Engineer: What stands out at this site on the Campylobacterales carrier domain-containing protein?

Analyst: A helical methionine, with leucine and isoleucine nearby and polar residues around them. All structures and outcomes here are computed predictions, not laboratory measurements.

Engineer: The target is MKINLLKKEEKMETKIIKIASELFESNITIESKIGDVENWDSLGQINLFMAIESDLGLSFDPDDVIANDTIKKIIELIDRNKL

The starting nanobody, our first baseline, is QVQLVESGGGLVQAGGSLRLSCAASGRTSSIQFMGWFRQAPGKEREIVGAIFEKYGIEYYADSVRGRVTISRDYAQNTVYLQMNSLKPEDTAVYYCAAAFQPAGGSPRVAKYADYWGQGTQVTVSS

Backbone model:
């Protein structure tokens, strides 16, 4: 019988929204995208991915940093790479 | 520690060019961000351009896009800011900045970096 040691892990959506909300000092939702809040411009996009890498121990390619410009896309990218 | 020394500032006529240099020394191998900020009299310090080393991405503020190029010489641990088609509104003190890790807070504000140079004055006359 296998024990699922990941039961306490937060949903990825919750983690990403928390990181983005703290970085941009704004209310962020799964539908939020680049440009929706003051600090989320092209520089903020790069900073968001760097914060996600630091907080979650992940690594992203430069093309993915540029291309995934909504919270939903970021979550989908991460979920795709976990499989 | 990291030390940053800027040079290359000066007086230039509108439409002219300048190349700023930032020599880094000390524990530079872990730097993930190097960039240029500027501060005009009575204004907040603002980012001009940066290199994000991990991604190899160059960033430029909209106010200078197309007129400015950032580059790095790894052998000399030096970052350059080539500025072309200079305008009087580019007049400012220019600061080199570096960080080991992503800084918290607003990405447009000078709280972004861990190390700063002393600045070099650029004055663009009409």
């Amino acid at each position: 019988m296998k024990i699922n040691l990941l039961k306490k892990e937060e949903k990825m959506e919750t983690k990403i929204i928390k990181i983005a909300s703290e970085l941009f000092e704004s209310n962020i939702t799964i539908e939020s995208k680049i440009g929706d809040v003051e600090n989320w411009d092209s520089l903020g996009q790069i900073n968001l991915f760097m914060a996600i890498e630091s907080d979650l121990g992940l690594s992203f390619d430069p093309d993915d940093v540029i291309a995934n410009d909504t919270i939903k896309k970021i979550i989908e990218l991460i979920d795709r790479n976990k499989l | 520690q990291v030390q940053l020394v800027e040079s290359g500032g000066g007086l230039v006529q509108a439409g002219g060019s300048l190349r700023l240099s930032c020599a880094a020394s000390g524990r530079t191998s872990s730097i993930q961000f190097m960039g240029w900020f500027r501060q005009a009299p009575g204004k907040e310090r603002e980012i001009v351009g940066a290199i994000f080393e991990k991604y190899g991405i160059e960033y430029y503020a909209d106010s200078v896009r197309g007129r400015v190029t950032i580059s790095r010489d790894y052998a000399q641990n030096t970052v350059y800011l080539q500025m072309n088609s200079l305008k009087p509104e580019d007049t400012a003190v220019y600061y080199c900045a570096a960080a080991f890790q992503p800084a918290g807070g607003s990405p447009r504000v000078a709280k972004y970096a861990d190390y700063w140079g002393q600045g070099t004055q650029v004055t663009v006359s009409s």

Numbering is sequential along each chain, with no antibody scheme. Changed residues are the binder's, and their partners the target's.

What about I57L, R108K and Y112F? Ile57 in CDR2 touches Ile46, Pro62, Val65 and Ile66. In CDR3, Arg108 salt-bridges Asp41 and Tyr112 hydrogen-bonds Asn47.

Analyst: Predicted binding is essentially unchanged, so the baseline stays. Leucine keeps the same partners, lysine retains the salt bridge, and phenylalanine meets Asn47 without a hydrogen bond.

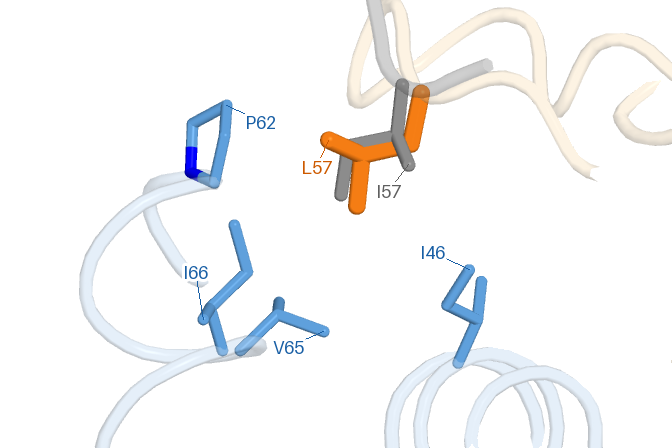
I57L beside target Ile46, Pro62, Val65 and Ile66, with the old side chain gray, the new orange and the target blue. These views use one predicted model apiece and draw its polar contacts as dashes; the text follows the consensus of the predictions, so the two can differ.

Engineer: Y55E with S106V? Tyr55 in CDR2 contacts Ile46, Met50, Pro62 and Val65 and hydrogen-bonds Glu53; Ser106 in CDR3 grazes Asn39.

Analyst: Computed binding goes down sharply, and no reliable placement emerges. Glutamate probably suits neither the hydrophobic patch nor the neighboring acid.

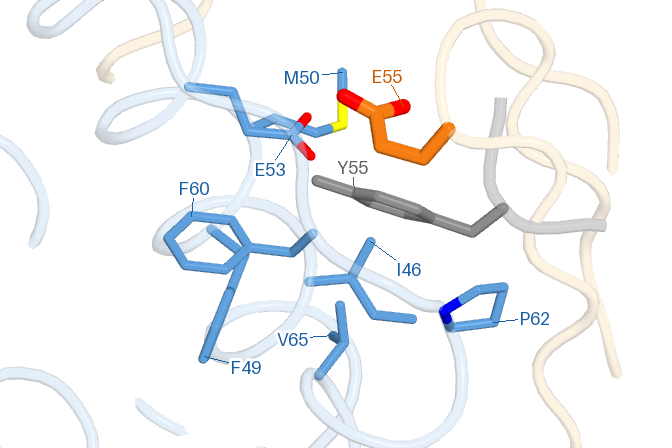
Y55E near target Ile46, Met50 and Glu53.

Engineer: And Y55S, S106H, P107R and Y112R, where Pro107 in CDR3 rests against Leu43?

Analyst: This variant is predicted to bind much worse, with its position uncertain. Losing the ring at 55 may again matter, though no change is isolated.

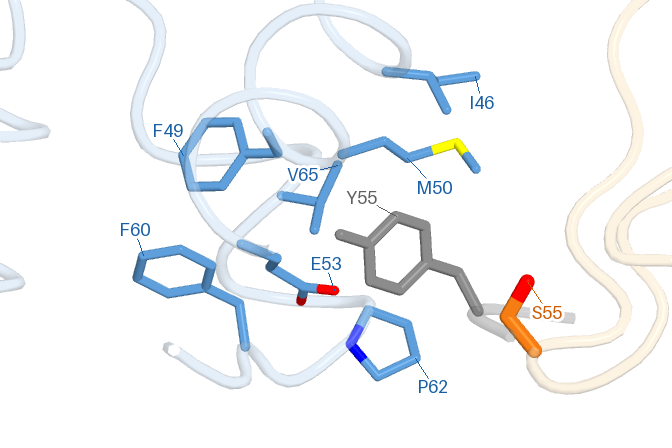
Y55S overlaid on the earlier pose, near target Ile46, Met50 and Val65.

Engineer: Q32L, K54T and P107A? Gln32 in CDR1 brushes Met50, Lys54 in CDR2 salt-bridges Glu53, and Pro107 meets Leu43.

Analyst: Predicted binding is reduced, and the docking is unresolved. Threonine cannot form that salt bridge, which may contribute.

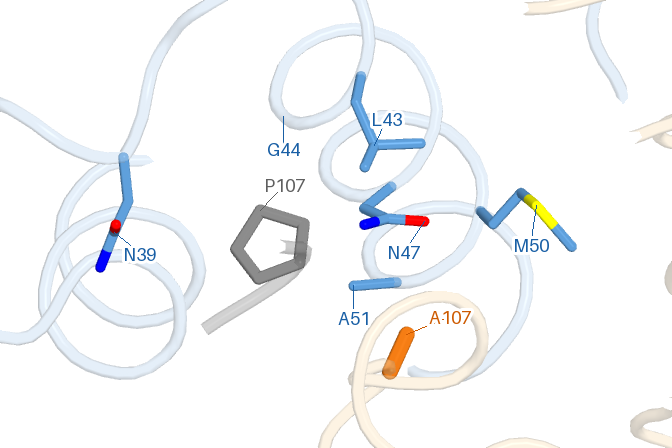
P107A overlaid on the earlier pose, near target Leu43 and Asn47.

Engineer: What of Q32L, F52S, Y55W and P107L? Phe52 in CDR2 covers Leu43, Ile46 and Met50, which Tyr55 partly shares.

Analyst: The modelled interaction gets much stronger, making this the baseline. The binder shifts: Trp55 adds Phe49 and a hydrogen bond to Phe60's backbone, Ser52 only skims Ile46, and Leu107 meets Glu38. Binder Leu32 and Phe33 settle against Met50. Shrinking 52 may let the larger indole seat itself, but the changes share the credit.

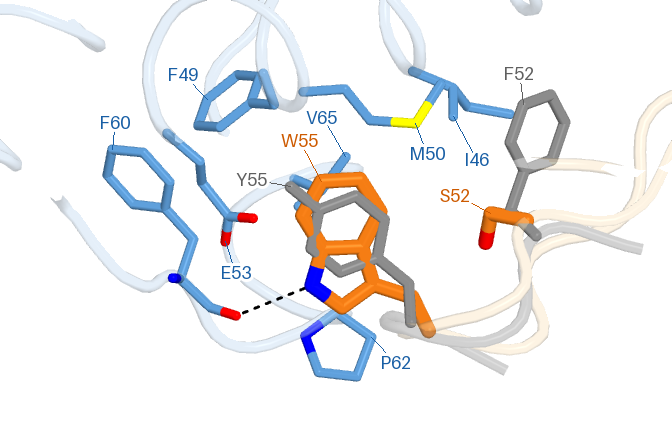
Y55W and F52S near target Ile46, Phe49, Met50 and Phe60.

Engineer: Y59M, P102R, G104S and G105M? Tyr59 in CDR2 touches Ser42 and Leu43. In CDR3, Pro102 contacts Asn47, Met50 and Ala51, while the Gly104 and Gly105 backbones hydrogen-bond Asn47 and Asn39, respectively.

Analyst: The calculation strongly disfavors it. Met59 adds Ile46 and Met105 reaches Glu25, but Arg102 keeps only Ala51 and those backbone bonds vanish. The loop may need glycine's unusual backbone freedom.

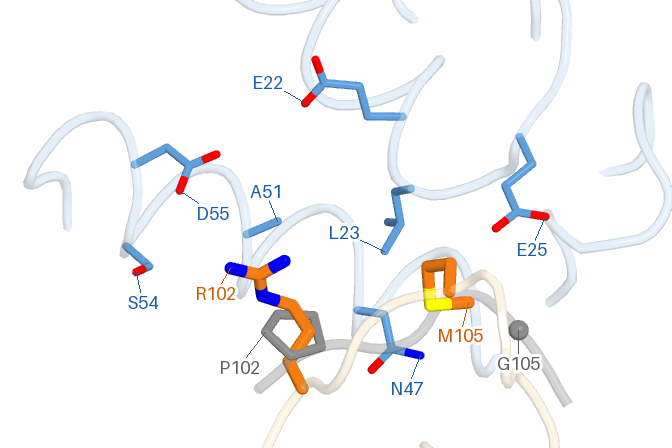
P102R and G105M near target Glu25, Asn47 and Ala51.

Engineer: F33Y, Y59H, G104P and G105A? Phe33 in CDR1 lies on Met50, and the others hold the contacts just described.

Analyst: Computed binding goes down. Tyr33 keeps Met50, His59 hydrogen-bonds Ser42 and Leu43's backbone, and Ala105 bonds to Leu23's backbone. These apparently cannot offset the loop's lost bonds to Asn47, Asn39 and Asp41.

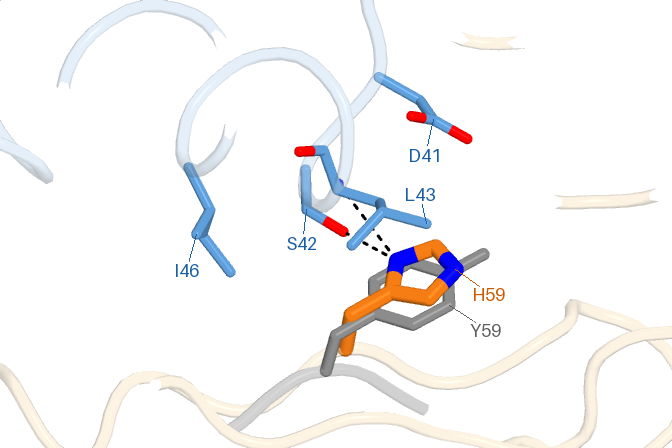
Y59H near target Ser42 and Leu43.

Engineer: G104E, G105D, S106K and R108P? Beyond the glycines, Ser106 now hydrogen-bonds Asp41, and Arg108 salt-bridges Glu25 and touches Asn39.

Analyst: Predicted binding is greatly reduced. The pose moves, Asp105 and Lys106 find no lasting partner, and binder Pro102 loses its contacts. Acids near an acidic surface and a reshaped loop could both hurt.

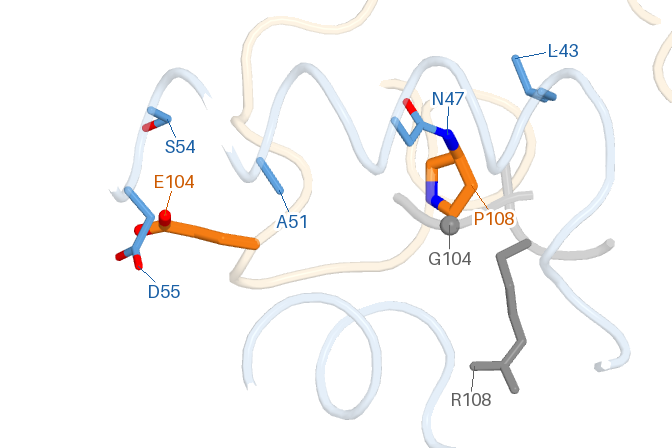
R108P and G104E near target Asn47 and Ser54, with the old binder overlaid on the new pose.

Engineer: L32Q with I57Y? Leu32 touches Met50, and Ile57 sits against Ile46, Pro62, Val65 and Ile66.

Analyst: It is predicted to bind far worse, with no dependable arrangement. Glutamine offers methionine less nonpolar surface, and tyrosine may be too bulky.

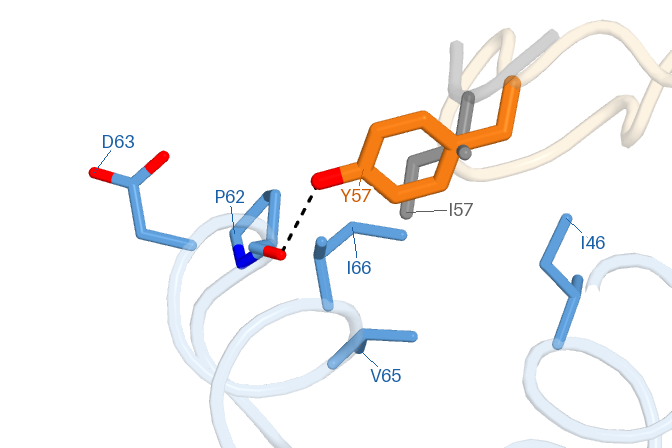
I57Y near target Ile46, Pro62, Val65 and Ile66.

Engineer: L107T and V109N, in CDR3? Leu107 leans on Glu38, and Val109 on Leu43.

Analyst: The modelled interaction gets weaker. Neither replacement holds a contact, and binder Gly104 loses its bond to Asn47. The nonpolar side chains probably help position the loop.

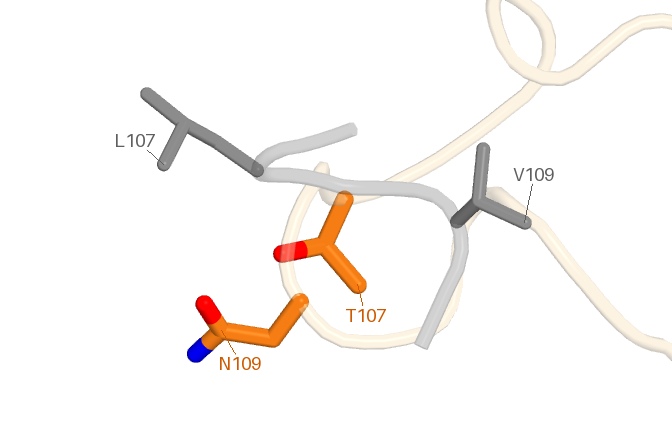
L107T and V109N, with the old binder overlaid on the new pose and no target residue close enough to draw.

Engineer: F33H, Y59F, G105N and R108S? The originals engage Met50, Ser42 and Leu43, Asn39, and Glu25, respectively.

Analyst: Computed binding falls steeply. His33 adds a hydrogen bond to Asn47 and Phe59 keeps its partners, but Ser108 disengages and backbone bonds at 104 to 106 disappear. Replacing glycine is again a suspect.

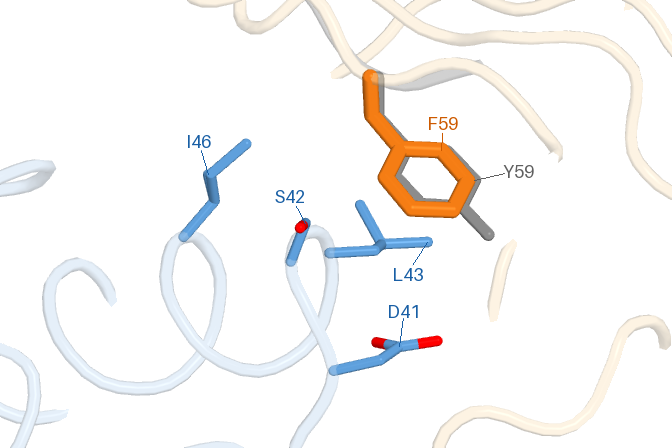
Y59F near target Ser42 and Leu43.

Engineer: L32I, W55F and Y59Q? Leu32 meets Met50, Trp55 spans the hydrophobic patch and bonds to Phe60, and Tyr59 covers Leu43.

Analyst: This is heavily disfavored by the calculation, which settles on no clear complex. Phenylalanine is smaller than tryptophan and lacks its NH donor, a plausible contributor.

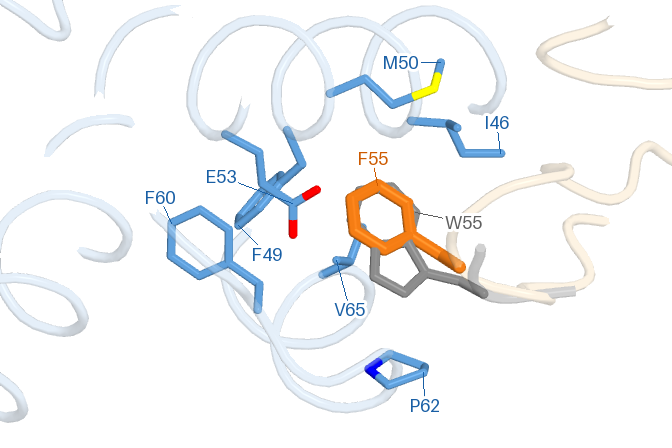
W55F near target Phe49, Met50 and Phe60.

Engineer: F33R, S106D and L107M, whose present partners are Met50, Asp41 and Glu38?

Analyst: Predicted binding is much reduced. Arg33 still touches Met50 and Met107 moves to Leu43 and Asn47, but Asp106 loses the bonds to Asp41, likely through charge repulsion.

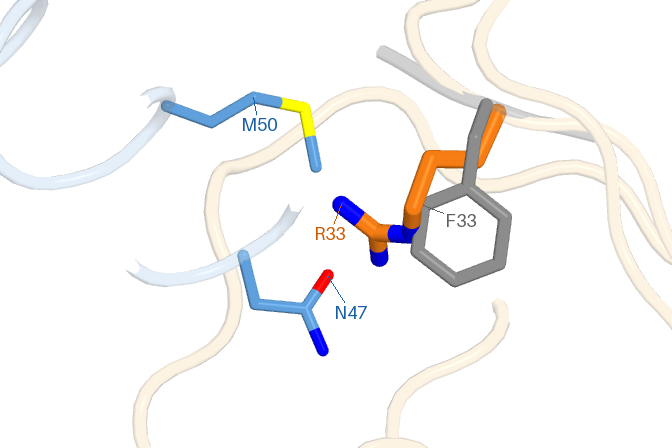
F33R near target Asn47 and Met50.

Engineer: M34T, I57L and R108A? Met34 in CDR1 has no regular partner, Ile57 meets the hydrophobic patch, and Arg108 pairs with Glu25.

Analyst: Predicted binding is improved, and this becomes the baseline. Thr34 stays off the target, Leu57 keeps the same partners, and Ala108 gives up the salt bridge, so the contacts leave the gain unexplained.

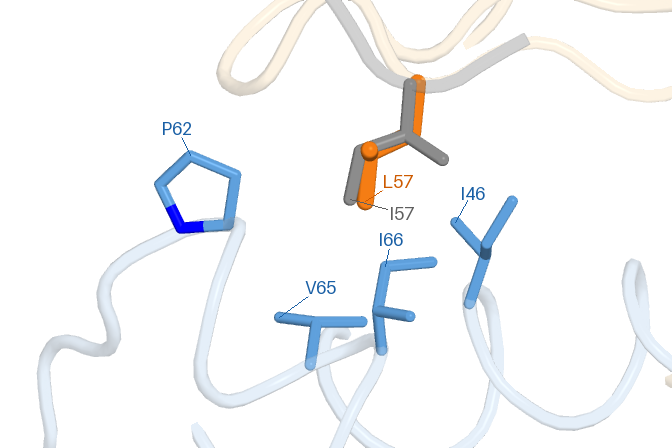
I57L near target Ile46, Pro62, Val65 and Ile66.

Engineer: F33L with A99L? Phe33 touches Met50, while Ala99 in CDR3 has no consistent contact.

Analyst: Computed binding goes up, and both changes join the baseline. Leu33 retains Met50, Leu99 brushes Asn47, and binder Ala50 now reaches target Leu43, suggesting a snugger fit.

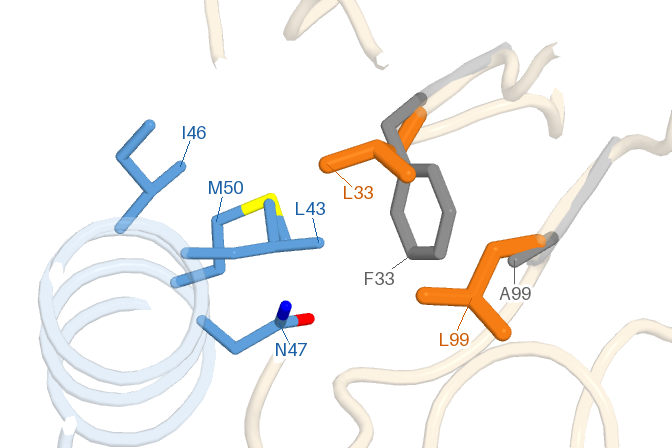
F33L and A99L near target Leu43, Asn47 and Met50.

Engineer: A50L and L57F? Ala50 in CDR2 touches Leu43, and Leu57 touches Ile46, Pro62, Val65 and Ile66.

Analyst: The modelled interaction gets far weaker. The partners are identical, so contacts don't explain it; the extra bulk may crowd the interface.

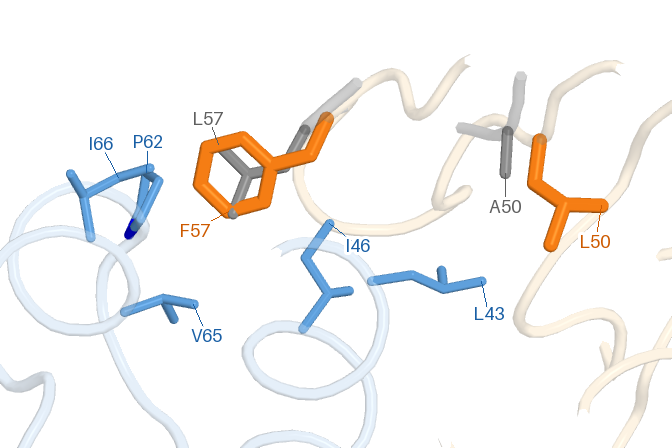
L57F and A50L near target Leu43, Ile46 and Val65.

Engineer: Which design comes out best overall?

Analyst: The one carrying Q32L, F33L, M34T, F52S, Y55W, I57L, A99L, P107L and R108A. It is predicted to bind far better than the start, with a confidently modelled interface.

Its sequence is QVQLVESGGGLVQAGGSLRLSCAASGRTSSILLTGWFRQAPGKEREIVGAISEKWGLEYYADSVRGRVTISRDYAQNTVYLQMNSLKPEDTAVYYCAALFQPAGGSLAVAKYADYWGQGTQVTVSS

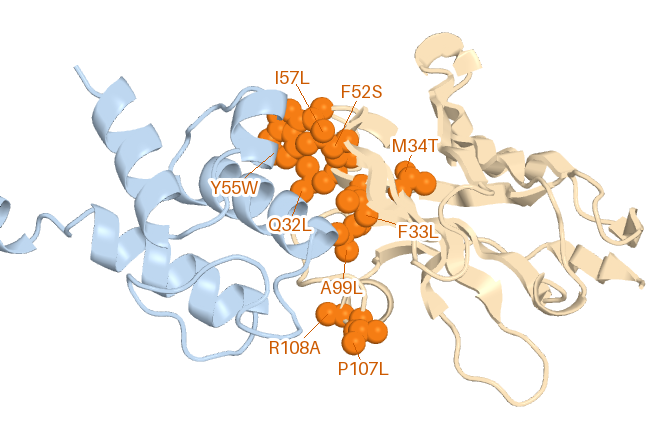
The final complex, with the target pale blue, the binder pale orange and changed side chains as orange spheres.

Engineer: What does this target want from a binder?

Analyst: The predictions favor nonpolar cover for target Met50, supplied by binder Leu32, Leu33, Pro102 and Trp55. That tryptophan also reaches Phe49 and bonds to Phe60's backbone, while Lys54 pairs with target Glu53. A medium aliphatic residue at 57 suits the Ile46 patch, and binder Ala50, Tyr59 and Val109 surround target Leu43.

In CDR3, they favor Gly104, Gly105 and Ser106, which hydrogen-bond target Asn47, Asn39 and Asp41, with Leu107 alongside. Since the changes come in groups, the cautions are inferences: avoid replacing those glycines, shrinking 55, putting rings at 57, or adding acids beside the target's own.